# Variants of a minibinder against an IrrE N-terminal-like domain-containing protein

The starting design is an 81-residue minibinder that lays a strand, a loop and two of its helices against an IrrE N-terminal-like domain-containing protein from Alphaproteobacteria. All structures and binding changes described here are computed, not measured.

Target sequence: MAIDVSVASKKAQQVLKHAGISGPPVPIKELAITNGCKVKYAALDDELSGMALIAEDQQVIVVNATHHPNRQRFTLAHELGHHLLHGDFLRKGVHVDKAILKRSPRSSRGLNSREIEANAFAAELLMPTALVNHHVSNDFDLQDEKQLQSIARLFGVSSAALSYRIIKLRG

Starting design: GISVIAIFHPKISDPFGVTDEEEEEYKKGKPKPSMTIRLSDFTEEELDELRRLKAEAKSDDDFIDKLIELIMKIYRRLKAQ

Computed backbone of the complex, before any changes:
Amino acid sequence: MAIDVSVASKKAQQVLKHAGISGPPVPIKELAITNGCKVKYAALDDELSGMALIAEDQQVIVVNATHHPNRQRFTLAHELGHHLLHGDFLRKGVHVDKAILKRSPRSSRGLNSREIEANAFAAELLMPTALVNHHVSNDFDLQDEKQLQSIARLFGVSSAALSYRIIKLRG
Amino acid sequence: GISVIAIFHPKISDPFGVTDEEEEEYKKGKPKPSMTIRLSDFTEEELDELRRLKAEAKSDDDFIDKLIELIMKIYRRLKAQ
């Protein structure tokens, strides 16, 4: 695999360990702040979830205030992932962007990997492997919708997100 | 400097993960639905507005709030192209 989700997941695990997180829900806003980010909620166009912004060396996360709270939590974790994993890319100028956008076997894979890594970081941060394994048995029935919803609420995620997470962890 | 990654809310993916289909598409080099906005994307008029906002800002928070509004104007201009 050209995309290295294990690096993203390991970084998320380091953030959780450093903060002493031992149970859901993960306090994502507080984690972002302690990791050097200023968090802003703003009404954005509906199709935008948020932004990772660097202004005068200040790391900023902007979250769309109009979106569902579960979406806002994912966006916060996703944008934190960009700041922690892709800070060099965020700080570099136009020439780095154009080189990344140029098609080549290695350049194309590099362009696509950052969003996949940020998603993997967000998934591990909000639904940590150890916490999911503690609350979900190996033989948990994914068709048990009421129990799935109960566990998902505990983590502050959608049932679809938790279901997808369980499948990925079992695979 | 100023660097921005704007994240779109695409309906084609699980917001808390990447589906197997999306992962395979990314291995083939398909771009993810996101946008970057950098100073090179600003018009001269927008750069003048940025300089004015920085000079007139009452605090770092005030500057960031107004910068977000300017970035949204730029996003809408780029989206309309």
């Amino acid at each position: 695999m050209a995309i290295d989700v294990s690096v993203a997941s390991k970084k998320a695990q380091q953030v959780l360990k450093h903060a002493g997180i031992s149970g859901p829900p993960v306090p994502i806003k507080e984690l972002a702040i302690t990791n050097g980010c200023k968090v802003k909620y703003a009404a954005l166009d509906d199709e935008l979830s948020g932004m990772a912004l660097i202004a005068e060396d200040q790391q900023v996360i902007v979250v769309n205030a109009t979106h569902h709270p579960n979406r806002q939590r994912f966006t916060l974790a996703h944008e934190l992932g960009h700041h922690l994993l892709h800070g060099d890319f965020l700080r570099k100028g136009v020439h780095v962007d154009k080189a990344i956008l140029k098609r080549s076997p290695r350049s194309s894979r590099g362009l696509n990997s950052r969003e996949i890594e940020a998603n993997a970081f967000a998934a591990e941060l909000l639904m940590p492997t150890a916490l999911v394994n503690h609350h979900v048995s190996n033989d948990f029935d994914l068709q048990d919708e009421k129990q799935l919803q109960s566990i998902a609420r505990l983590f502050g995620v959608s049932s679809a997100a938790l279901s997808y997470r369980i499948i990925k962890l079992r695979g | 400097g100023i660097s921005v990654i704007a994240i779109f809310h695409p309906k084609i993916s699980d917001p808390f993960g990447v589906t197997d289909e999306e992962e395979e598409e990314y291995k083939k080099g398909k771009p993810k639905p996101s946008m970057t906005i950098r100073l090179s994307d600003f018009t001269e008029e927008e750069l003048d507005e940025l300089r004015r906002l920085k000079a007139e800002a009452k605090s770092d928070d005030d500057f960031i709030d107004k910068l977000i509004e300017l970035i949204m104007k730029i996003y809408r201009r780029l989206k309309a192209q």

The binder's first strand runs beside the target strand bearing Leu53 and Ile54. Its third helix covers a hydrophobic patch that includes target Leu48, Met51 and Leu53, with salt bridges to target Lys38 and Lys40 at one end and Asp45 and Glu47 at the other. On a separate, largely helical surface, binder Phe16 reaches from its loop toward target Phe74, Met127 and Ala161.

## Trial 1: K30F

K30F, compared with the starting design, is predicted to preserve affinity for the target. Binder Lys30, in a loop, hydrogen-bonds through its backbone to target Asn112, whereas phenylalanine finds no lasting partner. New hydrogen bonds along the binder's first strand may offset the loss, or the original bond may matter little. The mutation is not kept.

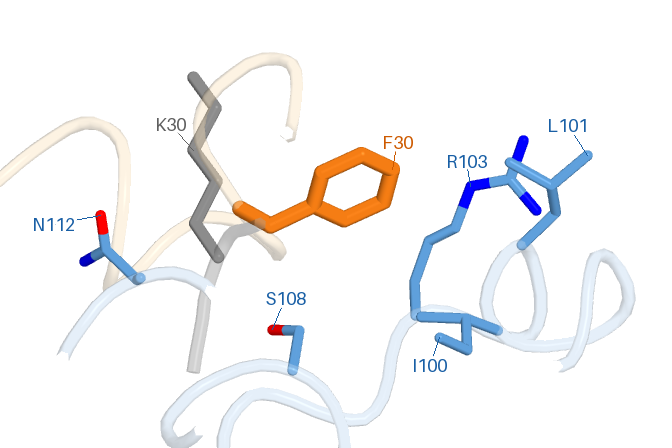
K30F near target Ser108 and Asn112, with the old side chain in gray, the new one in orange and target residues in blue. Throughout, dashed lines are the polar contacts of just the one model drawn; the text follows the consensus of the predictions, so the two can differ.

## Trial 2: D14V, S40V and I64L

Next to the starting design, the D14V/S40V/I64L variant is expected to bind equally well. In the binder's loops, Val14 gains a contact with target Phe74, while position 40 stays unengaged. In the third helix, Leu64 retains target Val60 but loses Lys38 and Lys40. Gain and loss may cancel, and the starting design remains the best design so far.

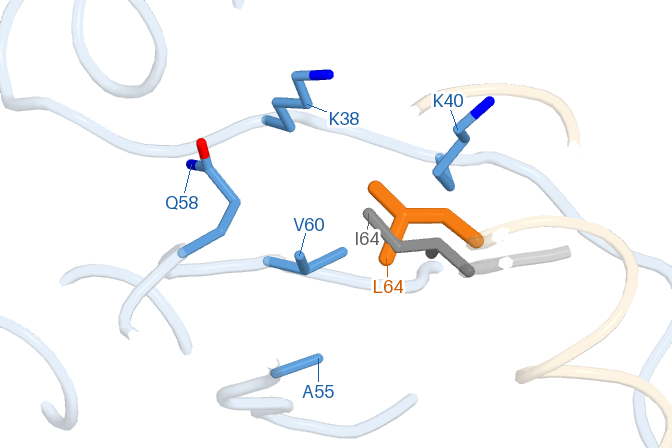
I64L among target Lys38, Lys40 and Val60.

## Trial 3: I7E, K30Q and Y75N

Variant I7E/K30Q/Y75N behaves in the model as a compromised binder. Glu7, in the binder's first strand, gains a backbone bond with target Ala52 and contact with Leu90, but binder Gln30 loses the bond to target Asn112. In the third helix, Tyr75 lies against target Asp45, Glu47 and Leu48 and hydrogen-bonds to Glu47; the shorter asparagine only grazes Leu48. Losing this ring or placing a charge beside leucine could explain the decline. None of the mutations is retained.

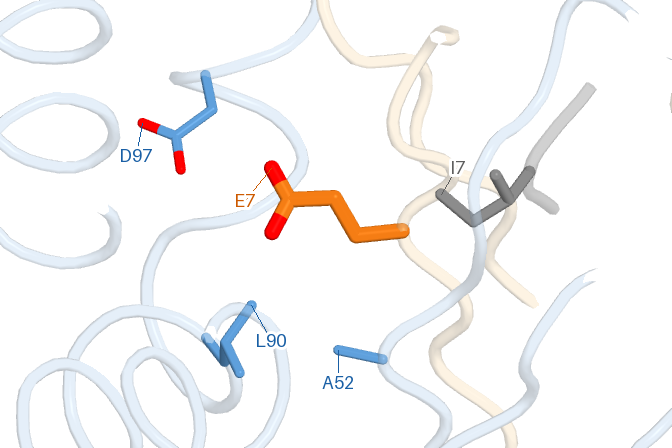
I7E near target Ala52, Leu90 and Asp97, with the old binder superimposed on the new pose.

## Trial 4: F16Y

The model indicates that F16Y leaves the strength of the interface intact. The binder's loop ring stays against target Phe74, Met127 and Ala161, exchanging Asn70 and Val157 for Ala123, Tyr164 and Arg165. This site appears to accept either aromatic residue, and the starting design stays in place.

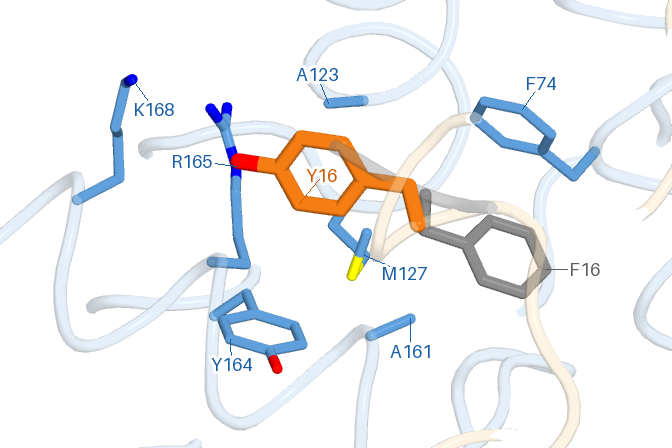
F16Y among target Phe74, Met127, Tyr164 and Arg165.

## Trial 5: I5V, K30E and I68V

Together, I5V, K30E and I68V are predicted to match the affinity of the best design so far. Binder Val5 still meets target Leu90 and adds a backbone bond with Ile54, while binder Glu30 only brushes target Asn112. Val68, in the third helix, keeps target Val62 but loses Lys40. Slightly smaller hydrophobic residues seem tolerable in this combination, which is not carried forward.

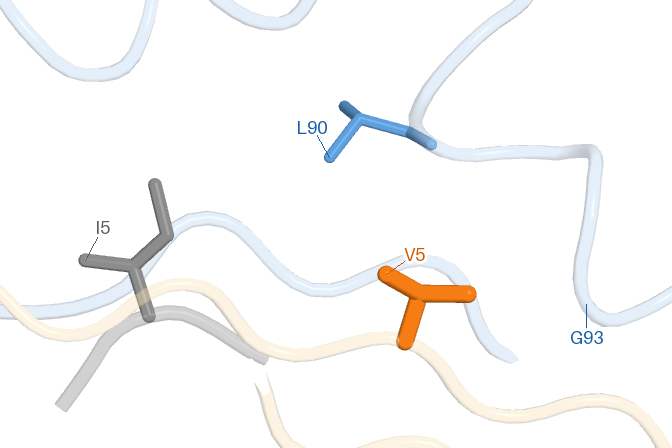
I5V near target Leu90 and Gly93, with the old binder overlaid on the new pose.

## Trial 6: D14S, F16Y and E23M

Relative to the best design so far, the D14S/F16Y/E23M variant is predicted to bind better. Binder Ser14 touches target Phe74, where aspartate has no stable contact, and binder Tyr16 settles among target Phe74, Ala123, Met127, Tyr164 and Arg165. In the first helix, E23M trades a salt bridge with target Lys168 for nonpolar contact with Ala160. The binder also shifts, gaining backbone bonds to target Ala52, Ile54 and Glu56.

Since F16Y alone is neutral, the benefit probably requires at least one of its companions, although their contributions cannot be separated. All three mutations are carried forward.

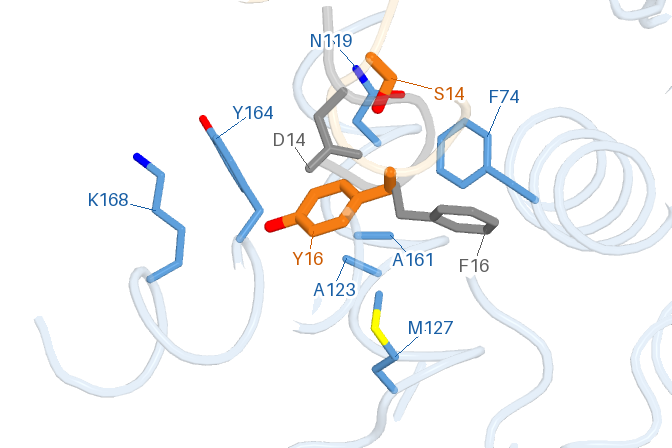
F16Y and D14S near target Phe74, Asn119, Met127 and Tyr164.

## Trial 7: L67R

Variant L67R is modelled as a poorer binder than the best design so far. Leu67, in the binder's third helix, rests on target Leu53; arginine meets Ala55 instead. Backbone bonds to target Ile54 and Glu56 disappear, as does the contact between binder Ile71 and target Met51. A long, charged side chain probably unsettles this hydrophobic patch, and leucine is retained.

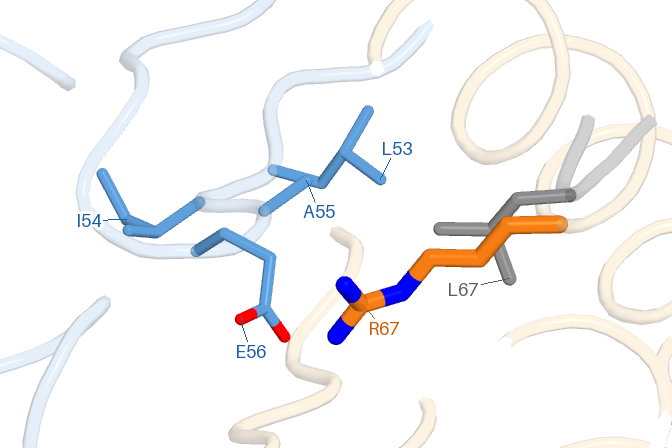
L67R beside target Leu53, Ile54, Ala55 and Glu56.

## Trial 8: Y16K, K54T and Y75W

According to the model, Y16K, K54T and Y75W jointly weaken the interface. Binder Lys16 holds none of the tyrosine's contacts, and Thr54, in the second helix, forfeits a salt bridge with target Glu56. Binder Trp75 covers target Asp45, Glu47 and Leu48 but lacks the hydrogen bond to Glu47. The binder moves and its strand pairing is rearranged. Vacating the aromatic site is a plausible cause, though it is not tested alone. The variant is set aside.

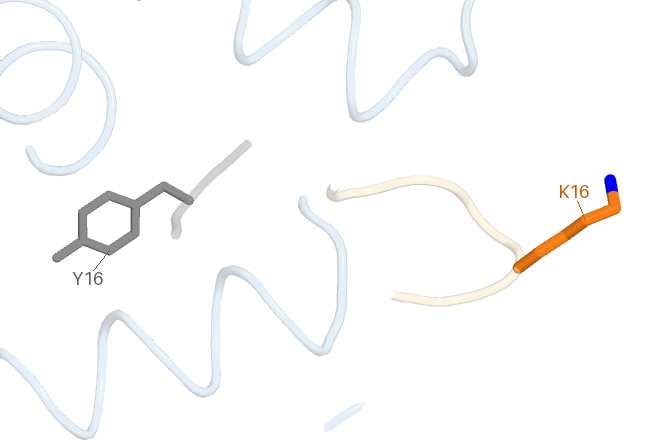
Y16K, with the old binder superimposed on the new pose and no target residue near enough to draw.

## Trial 9: P10H, T19D and Y75L

P10H, T19D and Y75L, compared with the best design so far, are predicted to preserve affinity. His10, in the binder's first strand, makes firmer contact with target Glu47, while loop position 19 remains peripheral. Binder Leu75 loses the hydrogen bond to target Glu47 and scarcely reaches Leu48. The tyrosine thus seems replaceable here, perhaps because other contacts compensate. These mutations are not adopted.

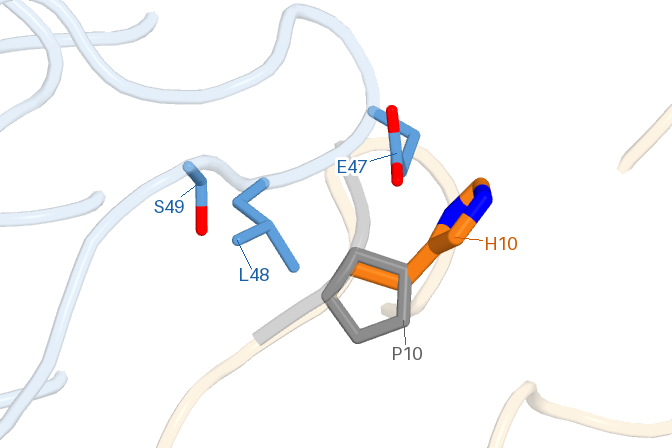
P10H beside target Glu47, Leu48 and Ser49.

## Trial 10: P15W

Next to the best design so far, the P15W variant is expected to bind worse. Either residue at this loop position contacts target Tyr164, but with tryptophan, binder Val18 and Asp20 lose their hydrogen bonds to the target segment from Ser158 to Ala160. Proline may hold the loop in a shape that a bulky, less constrained residue cannot maintain, and it is kept.

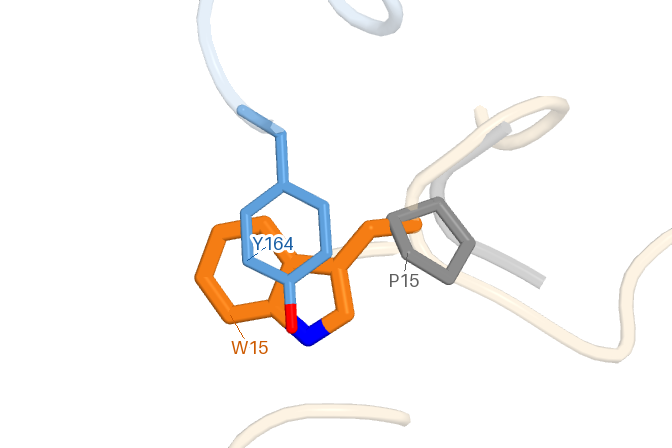
P15W against target Tyr164.

## Trial 11: I2Y

Variant I2Y is computed to be equivalent to the best design so far. Near the binder's amino terminus, tyrosine leans on target Glu56, which isoleucine only skims, but binder Ser3 loses its backbone pairing with that residue. The exchange appears to bring no net benefit, and Ile2 stays.

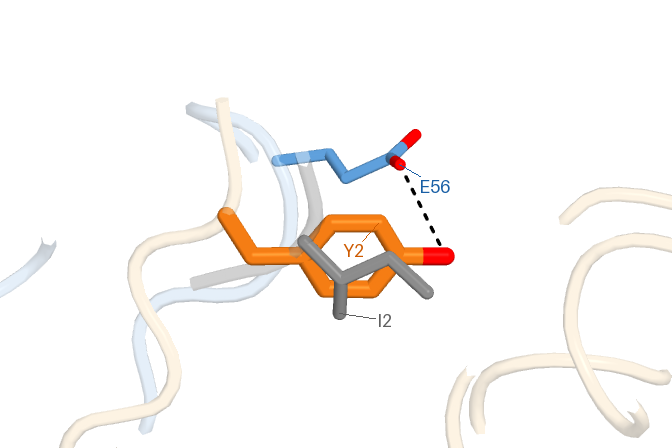
I2Y beside target Glu56.

## Trial 12: S3N

The model suggests that S3N leaves the interface about as strong as before. Binder Asn3 maintains the backbone pairing with target Glu56 and adds a hydrogen bond to the backbone of target Arg91. Such a bond may gain little over bonding to water. The mutation is not kept.

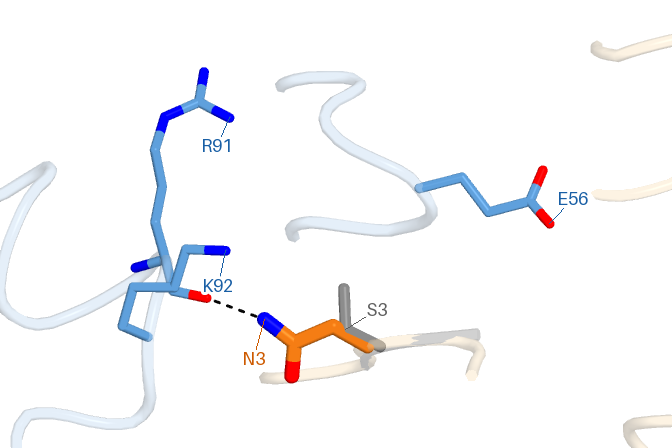
S3N near target Glu56, Arg91 and Lys92.

## Trial 13: F8L

F8L, compared with the best design so far, is predicted to enhance affinity. In the binder's first strand, leucine touches target Leu48 and Met51 just as phenylalanine does, and binder Tyr75 gains packing against target Glu47. The smaller residue may let strand and helix fit the target more closely, though its own contacts do not explain the gain. F8L is carried forward.

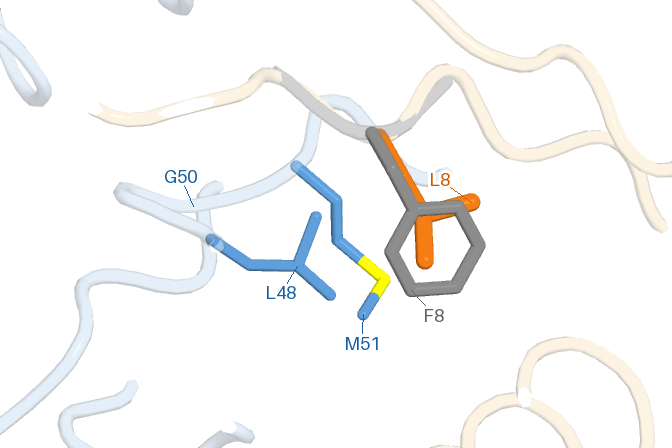
F8L against target Leu48, Gly50 and Met51.

## Trial 14: I5D, A6L and M23Y

Against the best design so far, now bearing Leu8, the I5D/A6L/M23Y variant is predicted to bind less well. In the binder's first strand, Asp5 keeps the backbone bond to target Ile54 and reaches Arg91, but puts a charge against Leu90. Binder Leu6 engages target Met51 and Leu53 more fully than alanine, while Tyr23, like methionine, meets target Ala160. Binder Asp60 loses contact with target Gln58. Partial burial of the new charge or crowding at position 6 could be responsible, and the set is dropped.

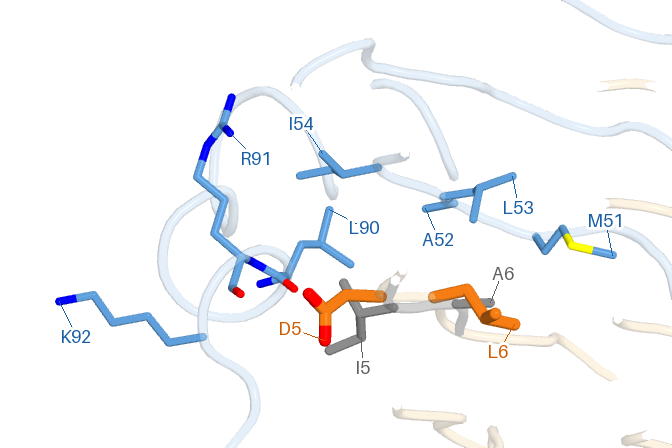
I5D and A6L near target Met51, Leu53, Leu90 and Arg91.

## Trial 15: I71Y

Variant I71Y behaves in the model as a weaker binder than the best design so far. Ile71, in the binder's third helix, spans target Met51 and Leu53, whereas tyrosine retains only Met51. Binder Asp60 again loses target Gln58. Despite added contacts elsewhere, the larger, more polar side chain seems to fit this patch poorly, so isoleucine stays.

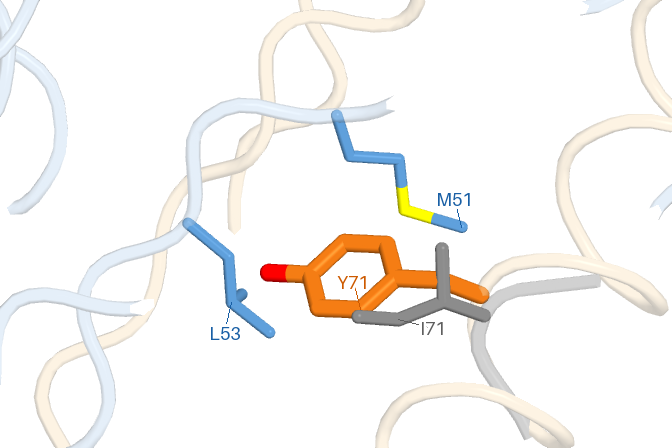
I71Y beside target Met51 and Leu53.

## The resulting design

The best design overall is that of trial 13, carrying F8L, D14S, F16Y and E23M. It is predicted to bind far better than the starting design, and its interface is modelled with confidence.

Final sequence: GISVIAILHPKISSPYGVTDEEMEEYKKGKPKPSMTIRLSDFTEEELDELRRLKAEAKSDDDFIDKLIELIMKIYRRLKAQ

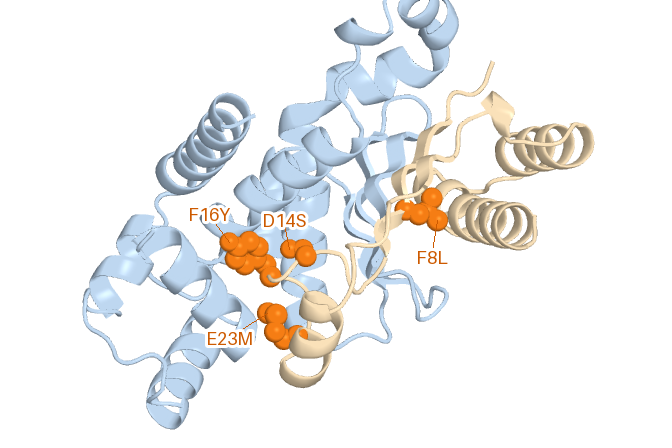
The final complex, with the target in pale blue, the binder in pale orange and side chains that differ from the start as orange spheres.

## What this target wants from a binder

The predictions favor a binder strand whose backbone, at positions 3, 5 and 7, pairs with target Glu56, Ile54 and Ala52. Hydrophobic residues at binder positions 5 and 7 suit target Leu90, and leucine is preferred to phenylalanine at 8. Binder His9, never varied, hydrogen-bonds to target His78, Glu79, His82 and Glu115.

On the target's helical surface, they favor proline at binder position 15 and an aromatic ring at 16, with Ser14, Tyr16 and Met23 beneficial as a set. The third helix appears best served by aliphatic residues at 64, 67, 68 and 71, flanked by acidic residues facing target Lys38 and Lys40 and basic ones facing target Asp45 and Glu47.

Binder positions 2, 3 and 30 tolerate change. The predictions argue against arginine at 67, tyrosine at 71 and tryptophan at 15, and more tentatively against charges at 5, 7 and 16, which appear only alongside other mutations.